# Shaping a Minibinder for a Clostridial Rhodanese-like Protein

The target is a rhodanese-like domain-containing protein from Clostridium, possibly shown here as a single domain.

Target sequence: MFNNKNVKNVNADEAYKLINENKNMIILDVRTKGEFESGHIPKAKNIPVQQLSTRIKELEKYKDTPILVHCTSGGRSPSAVKSLVNNNFTQIYHLNRGLMSWKH

The site of interest surrounds the target loop from Cys71 to Gly75, together with the helix that follows it and the nearby amino terminus. Our binder is a helical miniprotein of 74 residues.

Starting binder sequence: SEFEEFFSNVVEYVRENLKNADSEDVKLEAFDFFGFYPSKEVEKLIDRLKDPRLRRVFRRLFRLYLEKKRAAAQ

Computed backbone of the complex, before any changes:
Amino acid sequence: MFNNKNVKNVNADEAYKLINENKNMIILDVRTKGEFESGHIPKAKNIPVQQLSTRIKELEKYKDTPILVHCTSGGRSPSAVKSLVNNNFTQIYHLNRGLMSWKH
Amino acid sequence: SEFEEFFSNVVEYVRENLKNADSEDVKLEAFDFFGFYPSKEVEKLIDRLKDPRLRRVFRRLFRLYLEKKRAAAQ
């Protein structure tokens, strides 16, 4: 589906390792604000997926920074990954089972 | 395929939340998935679900998605 060299699907253990190895990694949570406020990965940024295309410029300085993209189960985040690809982001990591897989 | 893998992840989430399958959280995960892919492909995946309870739930969710999409288009 993403068939793009700039996108890698990762599981929770791989994502955790990447976050710890890349202290500048951006964690992009594309769930609703209410879901985010109820609990999120520490230091994550929240841009609901429905707003991402109109708010993409907020991420402009991170185009070459590793970005981990996730939602709850992977239902919403593929749309977010496609938006990042279309906007020339070069290091996209997709937590493909979402926050439901997060045990950390 | 990645499409089938992503669907199976959403199915697992719904299976774990069957009592609340019409909740807003479940709808958000399912509806965005339905809108990201062509409707005919989504229908094929739903029809291939082996568990009839899950198949009924996803058919209902897809019907609700289409109703919401139509209402938003007016």
């Amino acid at each position: 589906m993403f068939n793009n060299k700039n996108v890698k699907n990762v599981n929770a253990d791989e994502a955790y390792k990447l976050i710890n190895e890349n202290k500048n990694m951006i964690i992009l949570d594309v769930r609703t604000k209410g879901e985010f406020e109820s609990g999120h990965i520490p230091k994550a940024k929240n841009i609901p997926v429905q707003q991402l295309s109109t708010r993409i410029k907020e991420l402009e300085k991170y185009k070459d920074t590793p970005i981990l993209v996730h939602c709850t189960s992977g239902g919403r985040s593929p749309s977010a990954v496609k938006s990042l690809v279309n906007n020339n982001f070069t290091q996209i990591y997709h937590l493909n089972r979402g926050l439901m897989s997060w045990k950390h | 395929s990645e499409f089938e893998e992503f669907f199976s992840n959403v199915v697992e989430y719904v299976r774990e939340n069957l009592k609340n399958a019409d909740s807003e959280d479940v709808k958000l995960e399912a509806f965005d998935f339905f809108g990201f892919y062509p409707s005919k492909e989504v229908e094929k995946l739903i029809d291939r679900l082996k568990d009839p309870r899950l198949r009924r739930v996803f058919r209902r969710l897809f019907r609700l998605y289409l109703e919401k999409k139509r209402a938003a288009a007016q």

Each round makes one mutation in the running best and compares the two. All structures and outcomes here are computed predictions, not measurements.

## Round 1: N9D

Here's the takeaway for N9D: predicted binding deteriorates. The mutation turns a neutral amide in the binder's first helix into a carboxylate. Neither this variant nor the starting design can be placed reliably on the target, so contacts cannot explain the loss. Asn9 stays.

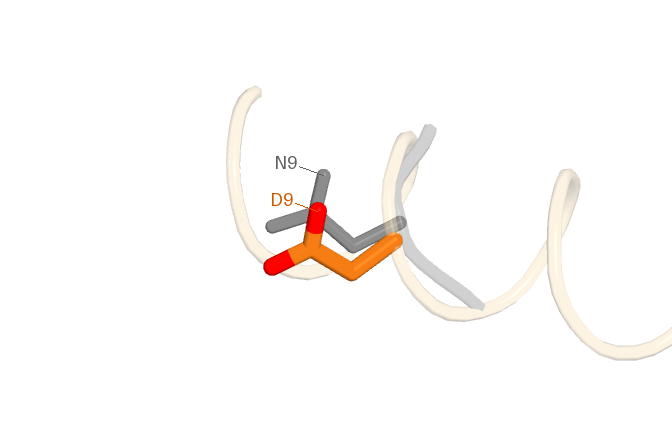
Close-up of N9D, with the old binder laid onto the new pose, the old side chain gray and the new one orange; target residues, blue in these close-ups, are too distant to appear. Dashes in these pictures mark polar contacts in a single prediction; the discussion ignores those that don't recur across predictions.

## Round 2: F36N

Against the target, the F36N variant is predicted to perform worse than the running best. A large aromatic side chain in the binder's second helix becomes small and polar. Both placements are uncertain, so we cannot name a lost interaction. We keep Phe36.

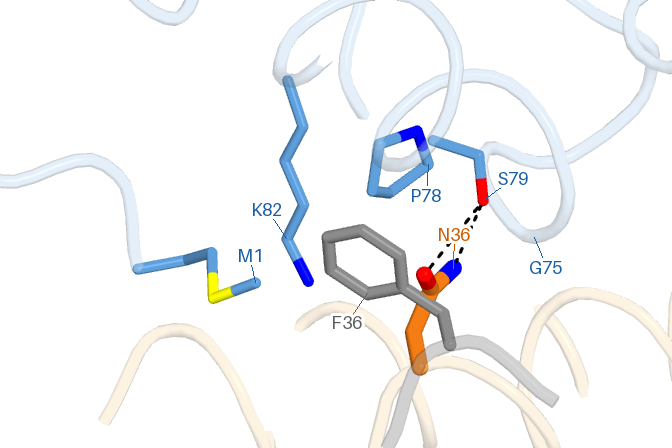
Close-up of F36N with target Met1, Gly75, Pro78, Ser79 and Lys82.

## Round 3: V10A

Note: V10A is expected to weaken the complex with the target. Alanine removes hydrophobic bulk from the binder's first helix, but without a dependable binding geometry the cause remains open. The starting design is still the running best.

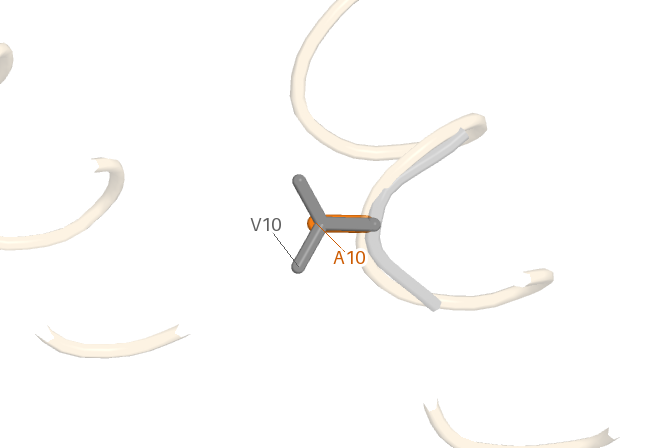
Close-up of V10A, with the old binder laid onto the new pose and no target residue in range.

## Round 4: F6H

Here's the takeaway for F6H: predicted binding improves. With Phe6 in its first helix, the binder has no well-defined position on the target; with His6, it acquires one. The histidine hydrogen-bonds to the backbone of target Gly74 and Gly75 and rests against target Pro78.

Glycines leave their backbone accessible. Histidine probably suits this spot because it keeps a flat ring while adding the polar nitrogens that phenylalanine lacks. F6H is carried forward.

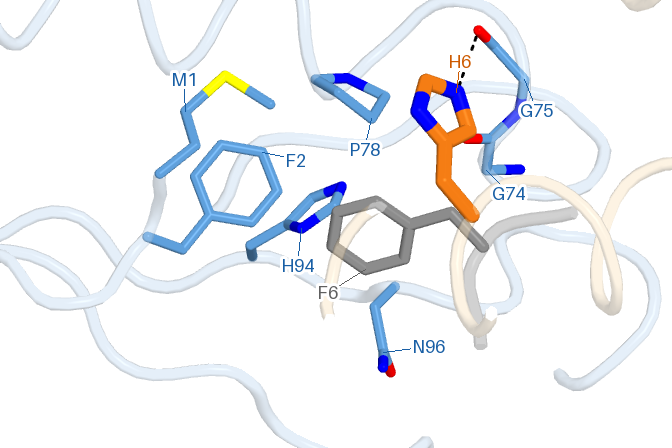
Close-up of F6H with target residues including Gly74, Gly75 and Pro78.

## Round 5: E29D

Against the target, the E29D variant is predicted to fare worse than the running best. Glu29, in the binder's second helix, forms a salt bridge with target Arg76 and hydrogen-bonds to target Ser73 and the backbone of Ser73 and Gly75. It also nestles against target Thr72, Gly75 and Arg76.

Aspartate keeps the salt bridge and the bond to the serine side chain, but loses the backbone bonds and the packing. Being one methylene shorter, it apparently cannot reach far enough into the loop. Glu29 stays.

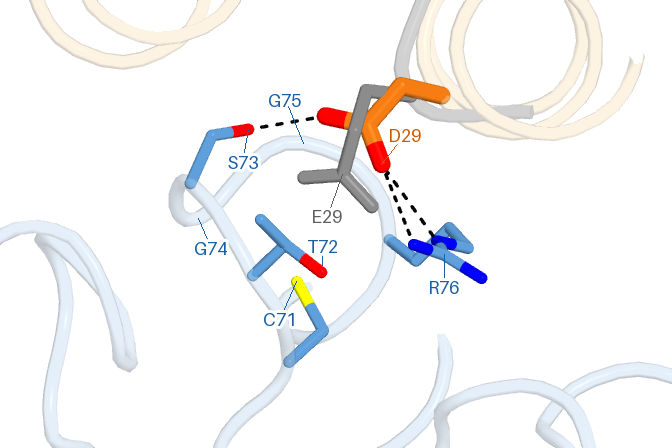
Close-up of E29D with target Cys71 through Arg76.

## Round 6: E2M

Note: E2M is expected to strengthen the complex with the target. Glu2, at the start of the binder's first helix, lies against target Met1 and Phe2 and hydrogen-bonds to the target backbone from Met1 to Asn3. Methionine keeps the packing and gives up those bonds, while binder Phe36 loses contact with target Met1.

A plausible reading is that a nonpolar side chain matches these greasy neighbours better than a charge does. E2M joins the running best.

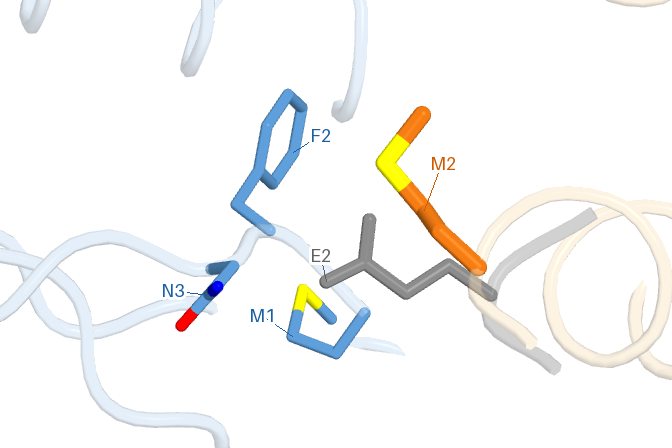
Close-up of E2M with target Met1, Phe2 and Asn3.

## Round 7: F31Q

Here's the takeaway for F31Q: predicted binding deteriorates sharply. Neither residue at this position in the binder's second helix makes a consistent target contact, so the interface offers no explanation. Phe31 may instead support the binder's own fold, and we retain it.

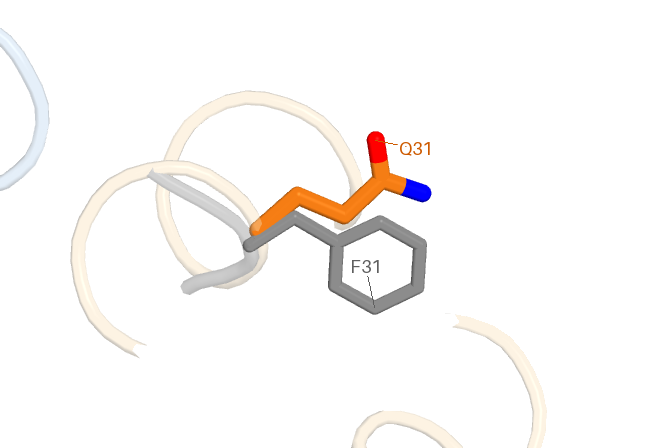
Close-up of F31Q, with no target residue near enough to draw.

## Round 8: E5L

Against the target, the E5L variant is predicted to perform far worse than the running best. Glu5, in the binder's first helix, hydrogen-bonds to target Asn96. Leucine's side chain cannot do so, and the binder's placement becomes uncertain. Either the missing bond or the added hydrophobic group could be responsible. Glu5 stays.

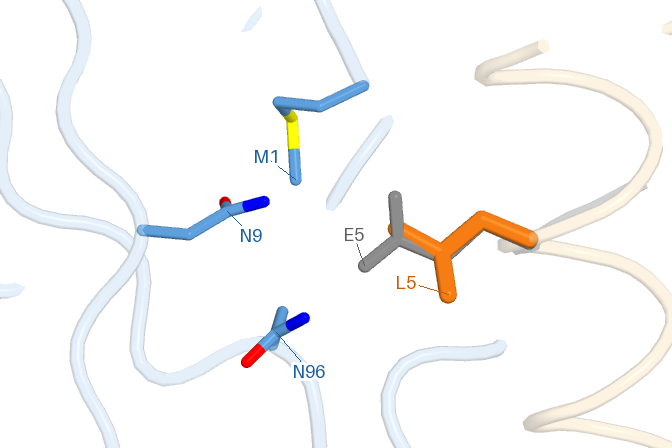
Close-up of E5L, laid onto the earlier design's pose, with target Met1, Asn9 and Asn96.

## Round 9: N9Q

Note: N9Q is expected to weaken the complex greatly. Binder Asn9 hydrogen-bonds to the backbone of target Asn96. Glutamine carries the same amide on a longer arm, yet the variant no longer docks convincingly. Since aspartate also fares worse in round 1, both length and a neutral amide may matter. The binder keeps Asn9.

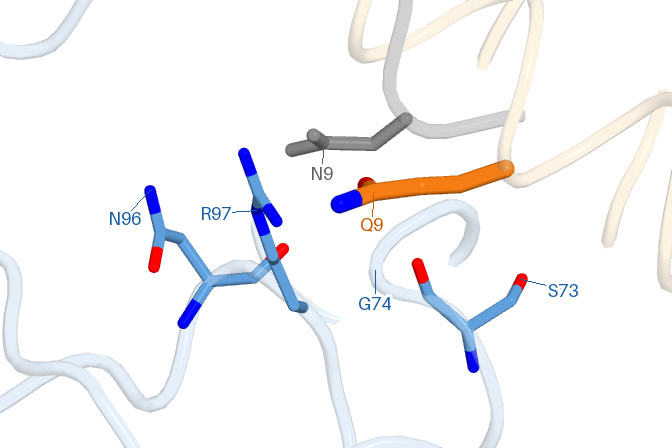
Close-up of N9Q with target Ser73, Gly74, Asn96 and Arg97.

## Round 10: L28F

Here's the takeaway for L28F: predicted binding deteriorates severely. Leu28, in the binder's second helix, fits against target Thr32 and Arg76, whereas the phenylalanine variant has no reliable placement. Both side chains are hydrophobic, so shape is the likelier problem: a larger, rigid ring may crowd this spot. Leu28 stays.

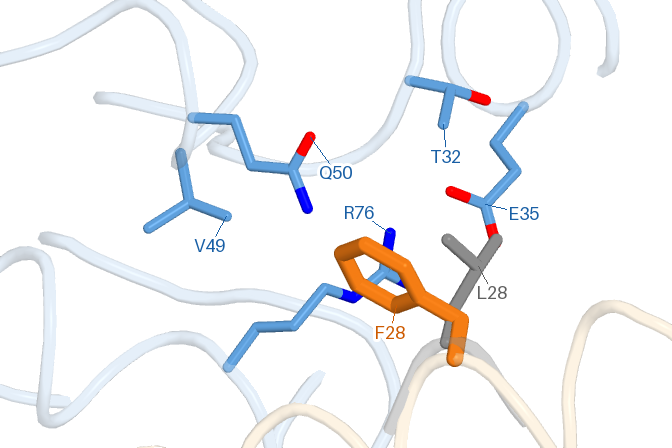
Close-up of L28F, laid onto the earlier design's pose, with target Thr32, Glu35, Val49, Gln50 and Arg76.

## Round 11: F33M

Against the target, the F33M variant is predicted to perform far better than the running best. At this position in the binder's second helix, both the old and new side chains only graze target Gly75. The visible difference lies one helical turn away, where binder Glu29 gains contact with target Cys71.

Flexible methionine may let the helix settle more snugly against the loop, although so small a contact change does not fully explain the gain. F33M is carried forward.

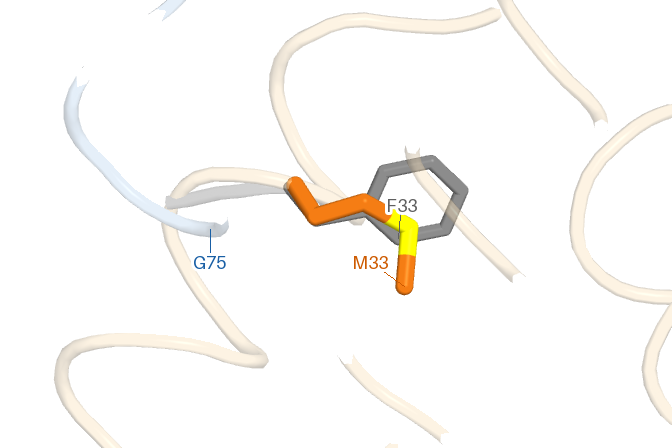
Close-up of F33M with target Gly75.

## Round 12: E5F

Note: E5F is expected to weaken the complex greatly. An aromatic ring replaces the binder carboxylate that bonds to target Asn96, and the binding geometry becomes uncertain. Leucine behaves the same way, which suggests that bulky nonpolar groups suit this position poorly. We keep Glu5.

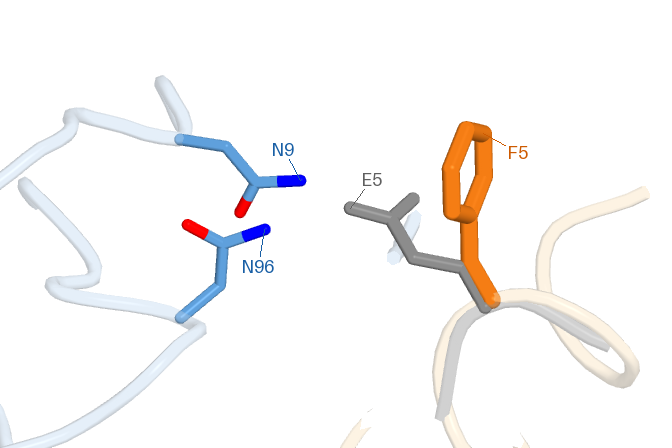
Close-up of E5F, laid onto the earlier design's pose, with target Asn9 and Asn96.

## Round 13: L64E

Here's the takeaway for L64E: predicted binding improves. Position 64 lies in the binder's fourth helix, and neither leucine nor glutamate maintains contact with the target. Contacts therefore do not explain the gain; perhaps a charged residue better suits this part of the binder itself. L64E enters the running best.

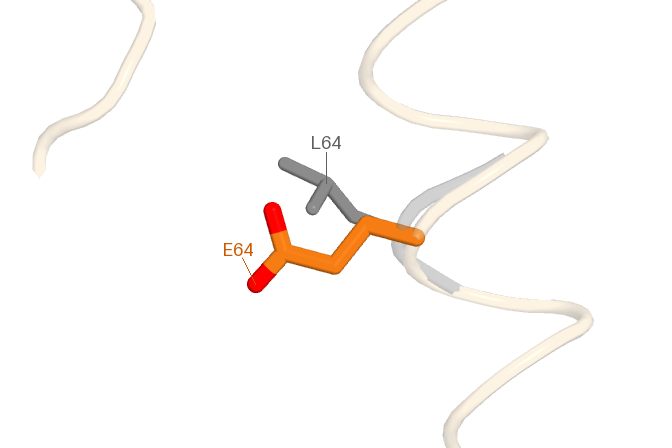
Close-up of L64E, with no target residue near enough to draw.

## Round 14: F36A

Against the target, the F36A variant is predicted to fare far worse than the running best. Binder Phe36 covers target Pro78, Ser79 and Lys82, while alanine makes no lasting contact. The proline ring and the lysine's hydrocarbon stem offer a surface for a large nonpolar group. Small side chains probably cannot span it, which also fits the asparagine result in round 2. Phe36 stays.

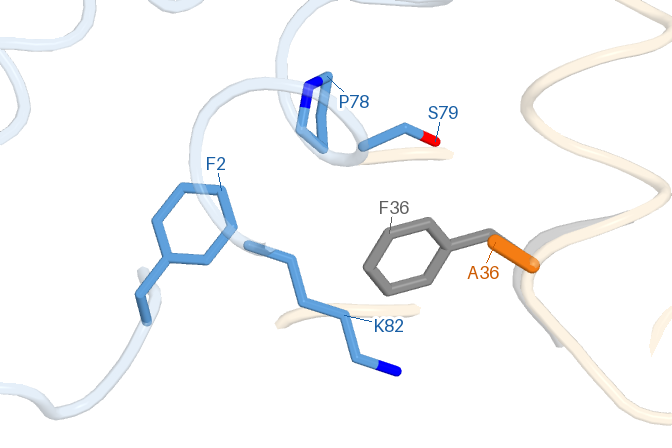
Close-up of F36A with target Phe2, Pro78, Ser79 and Lys82.

## Round 15: E5D

Note: E5D is expected to leave the strength of the complex about unchanged. Binder Asp5 loses the hydrogen bond to target Asn96 and finds no steady replacement.

This refines our reading of rounds 8 and 12. The bond itself seems dispensable, so leucine and phenylalanine more likely suffer from lost charge or added nonpolar bulk. With no clear gain, the running best keeps Glu5.

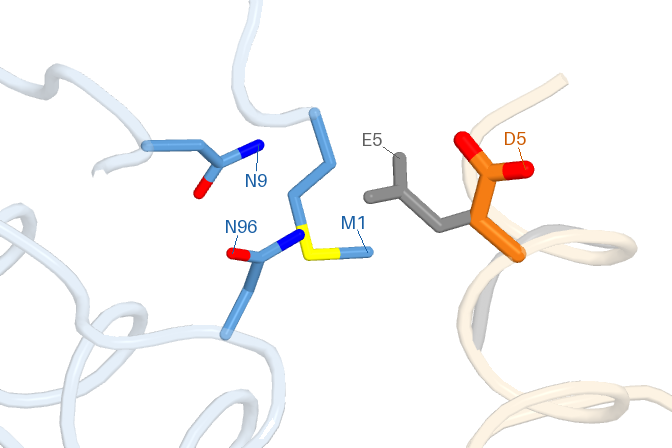
Close-up of E5D with target Met1, Asn9 and Asn96.

## Round 16: E29P

Here's the takeaway for E29P: predicted binding deteriorates sharply. Binder Glu29 now hydrogen-bonds to the target backbone at Ser73, Gly74 and Gly75, while also engaging the side chains of target Ser73 and Arg76. With proline, the binder cannot be placed reliably.

Proline removes the carboxylate and tends to disrupt helices. Either effect could explain why the loss is larger than with aspartate. Glu29 stays.

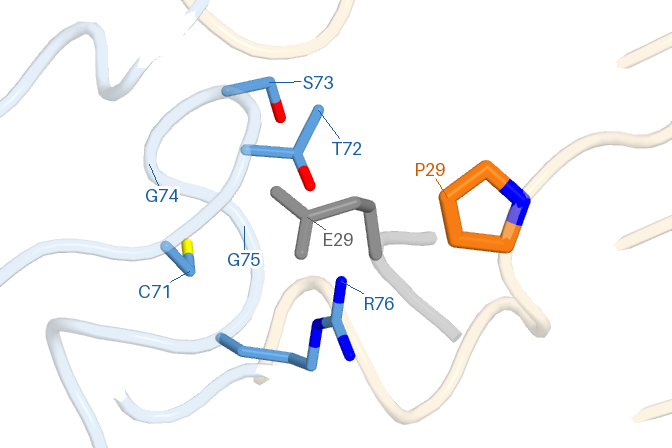
Close-up of E29P, laid onto the earlier design's pose, with target Cys71 through Arg76.

## Round 17: V10I

Against the target, the V10I variant is predicted to perform far worse than the running best. Binder Val10 lightly brushes target Ser73 and Gly75, and isoleucine presses more fully against Gly75. Closer contact need not help: the extra carbon may hinder the seating of neighbouring binder residues. Alanine also fares worse in round 3, suggesting a narrow size preference. We keep Val10.

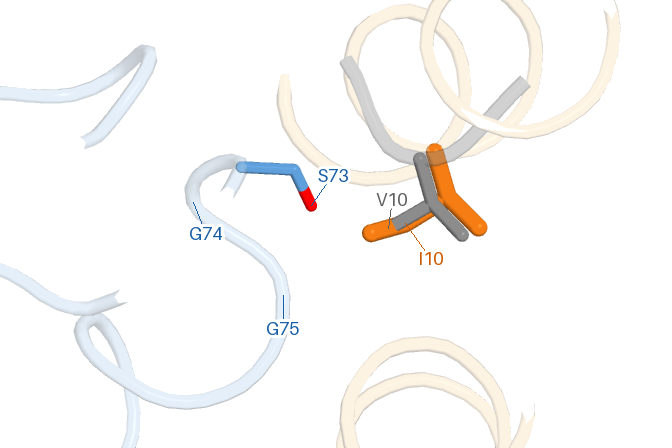
Close-up of V10I with target Ser73, Gly74 and Gly75.

## Round 18: D32N

Note: D32N is expected to weaken the complex with the target. In the binder's second helix, Asp32 and Asn32 both lie against target Arg76 and hydrogen-bond to target Ser79. The contacts do not distinguish them, but a negative charge near the arginine may help even without a salt bridge. Asp32 stays.

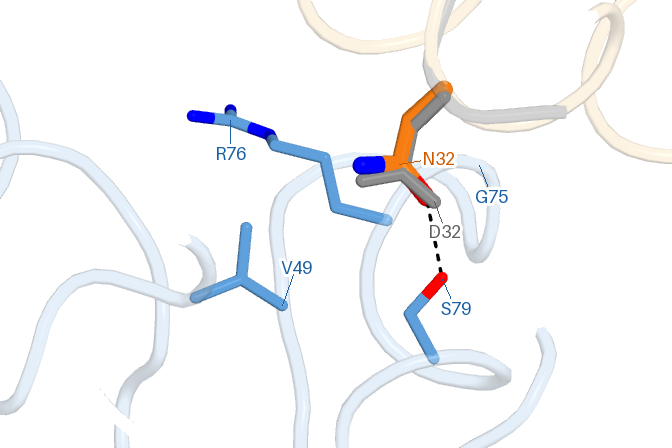
Close-up of D32N with target Val49, Gly75, Arg76 and Ser79.

## The resulting design

The overall best combines E2M, F6H, F33M and L64E. It is predicted to bind far better than the starting design, and its interface is modelled with confidence.

Final binder sequence: SMFEEHFSNVVEYVRENLKNADSEDVKLEAFDMFGFYPSKEVEKLIDRLKDPRLRRVFRRLFREYLEKKRAAAQ

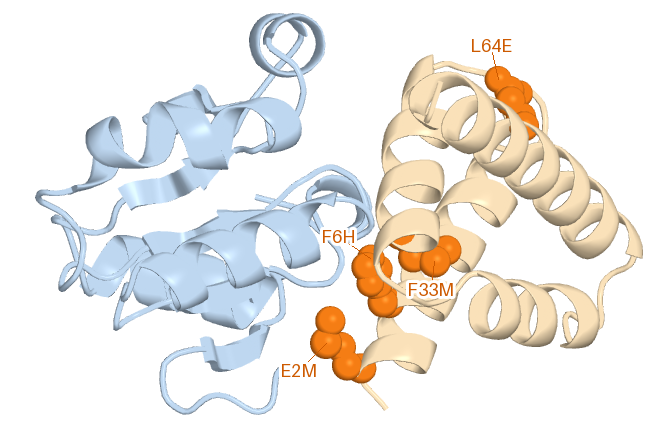
The whole final complex, with the target pale blue, the binder pale orange and the side chains that differ from the start as orange spheres.

## What this target wants from a binder

The predictions favor polar groups that reach the backbone of the target's Ser73 to Gly75 segment. Binder His6 supplies a hydrogen-bonding ring, and binder Glu29 a carboxylate long enough to engage both the loop and target Arg76. Nearby on the binder, they favor a short amide at position 9, aspartate at 32 and either acidic residue at 5.

Around this polar centre, the predictions favor nonpolar packing: binder Met2 against target Met1 and Phe2, binder Leu28 against target Arg76, and binder Phe36 across target Pro78, Ser79 and Lys82. Binder Tyr13 also meets target Thr72, Ser73 and Met100, though no round tests it. With little or no direct contact, binder Phe31, Met33 and Glu64 are still preferred over the alternatives tried.

On the binder, the predictions argue against shortening Glu29 or replacing it with proline, shrinking Phe36, resizing Val10, putting bulky nonpolar groups at position 5, and placing phenylalanine at 6, 28 or 33.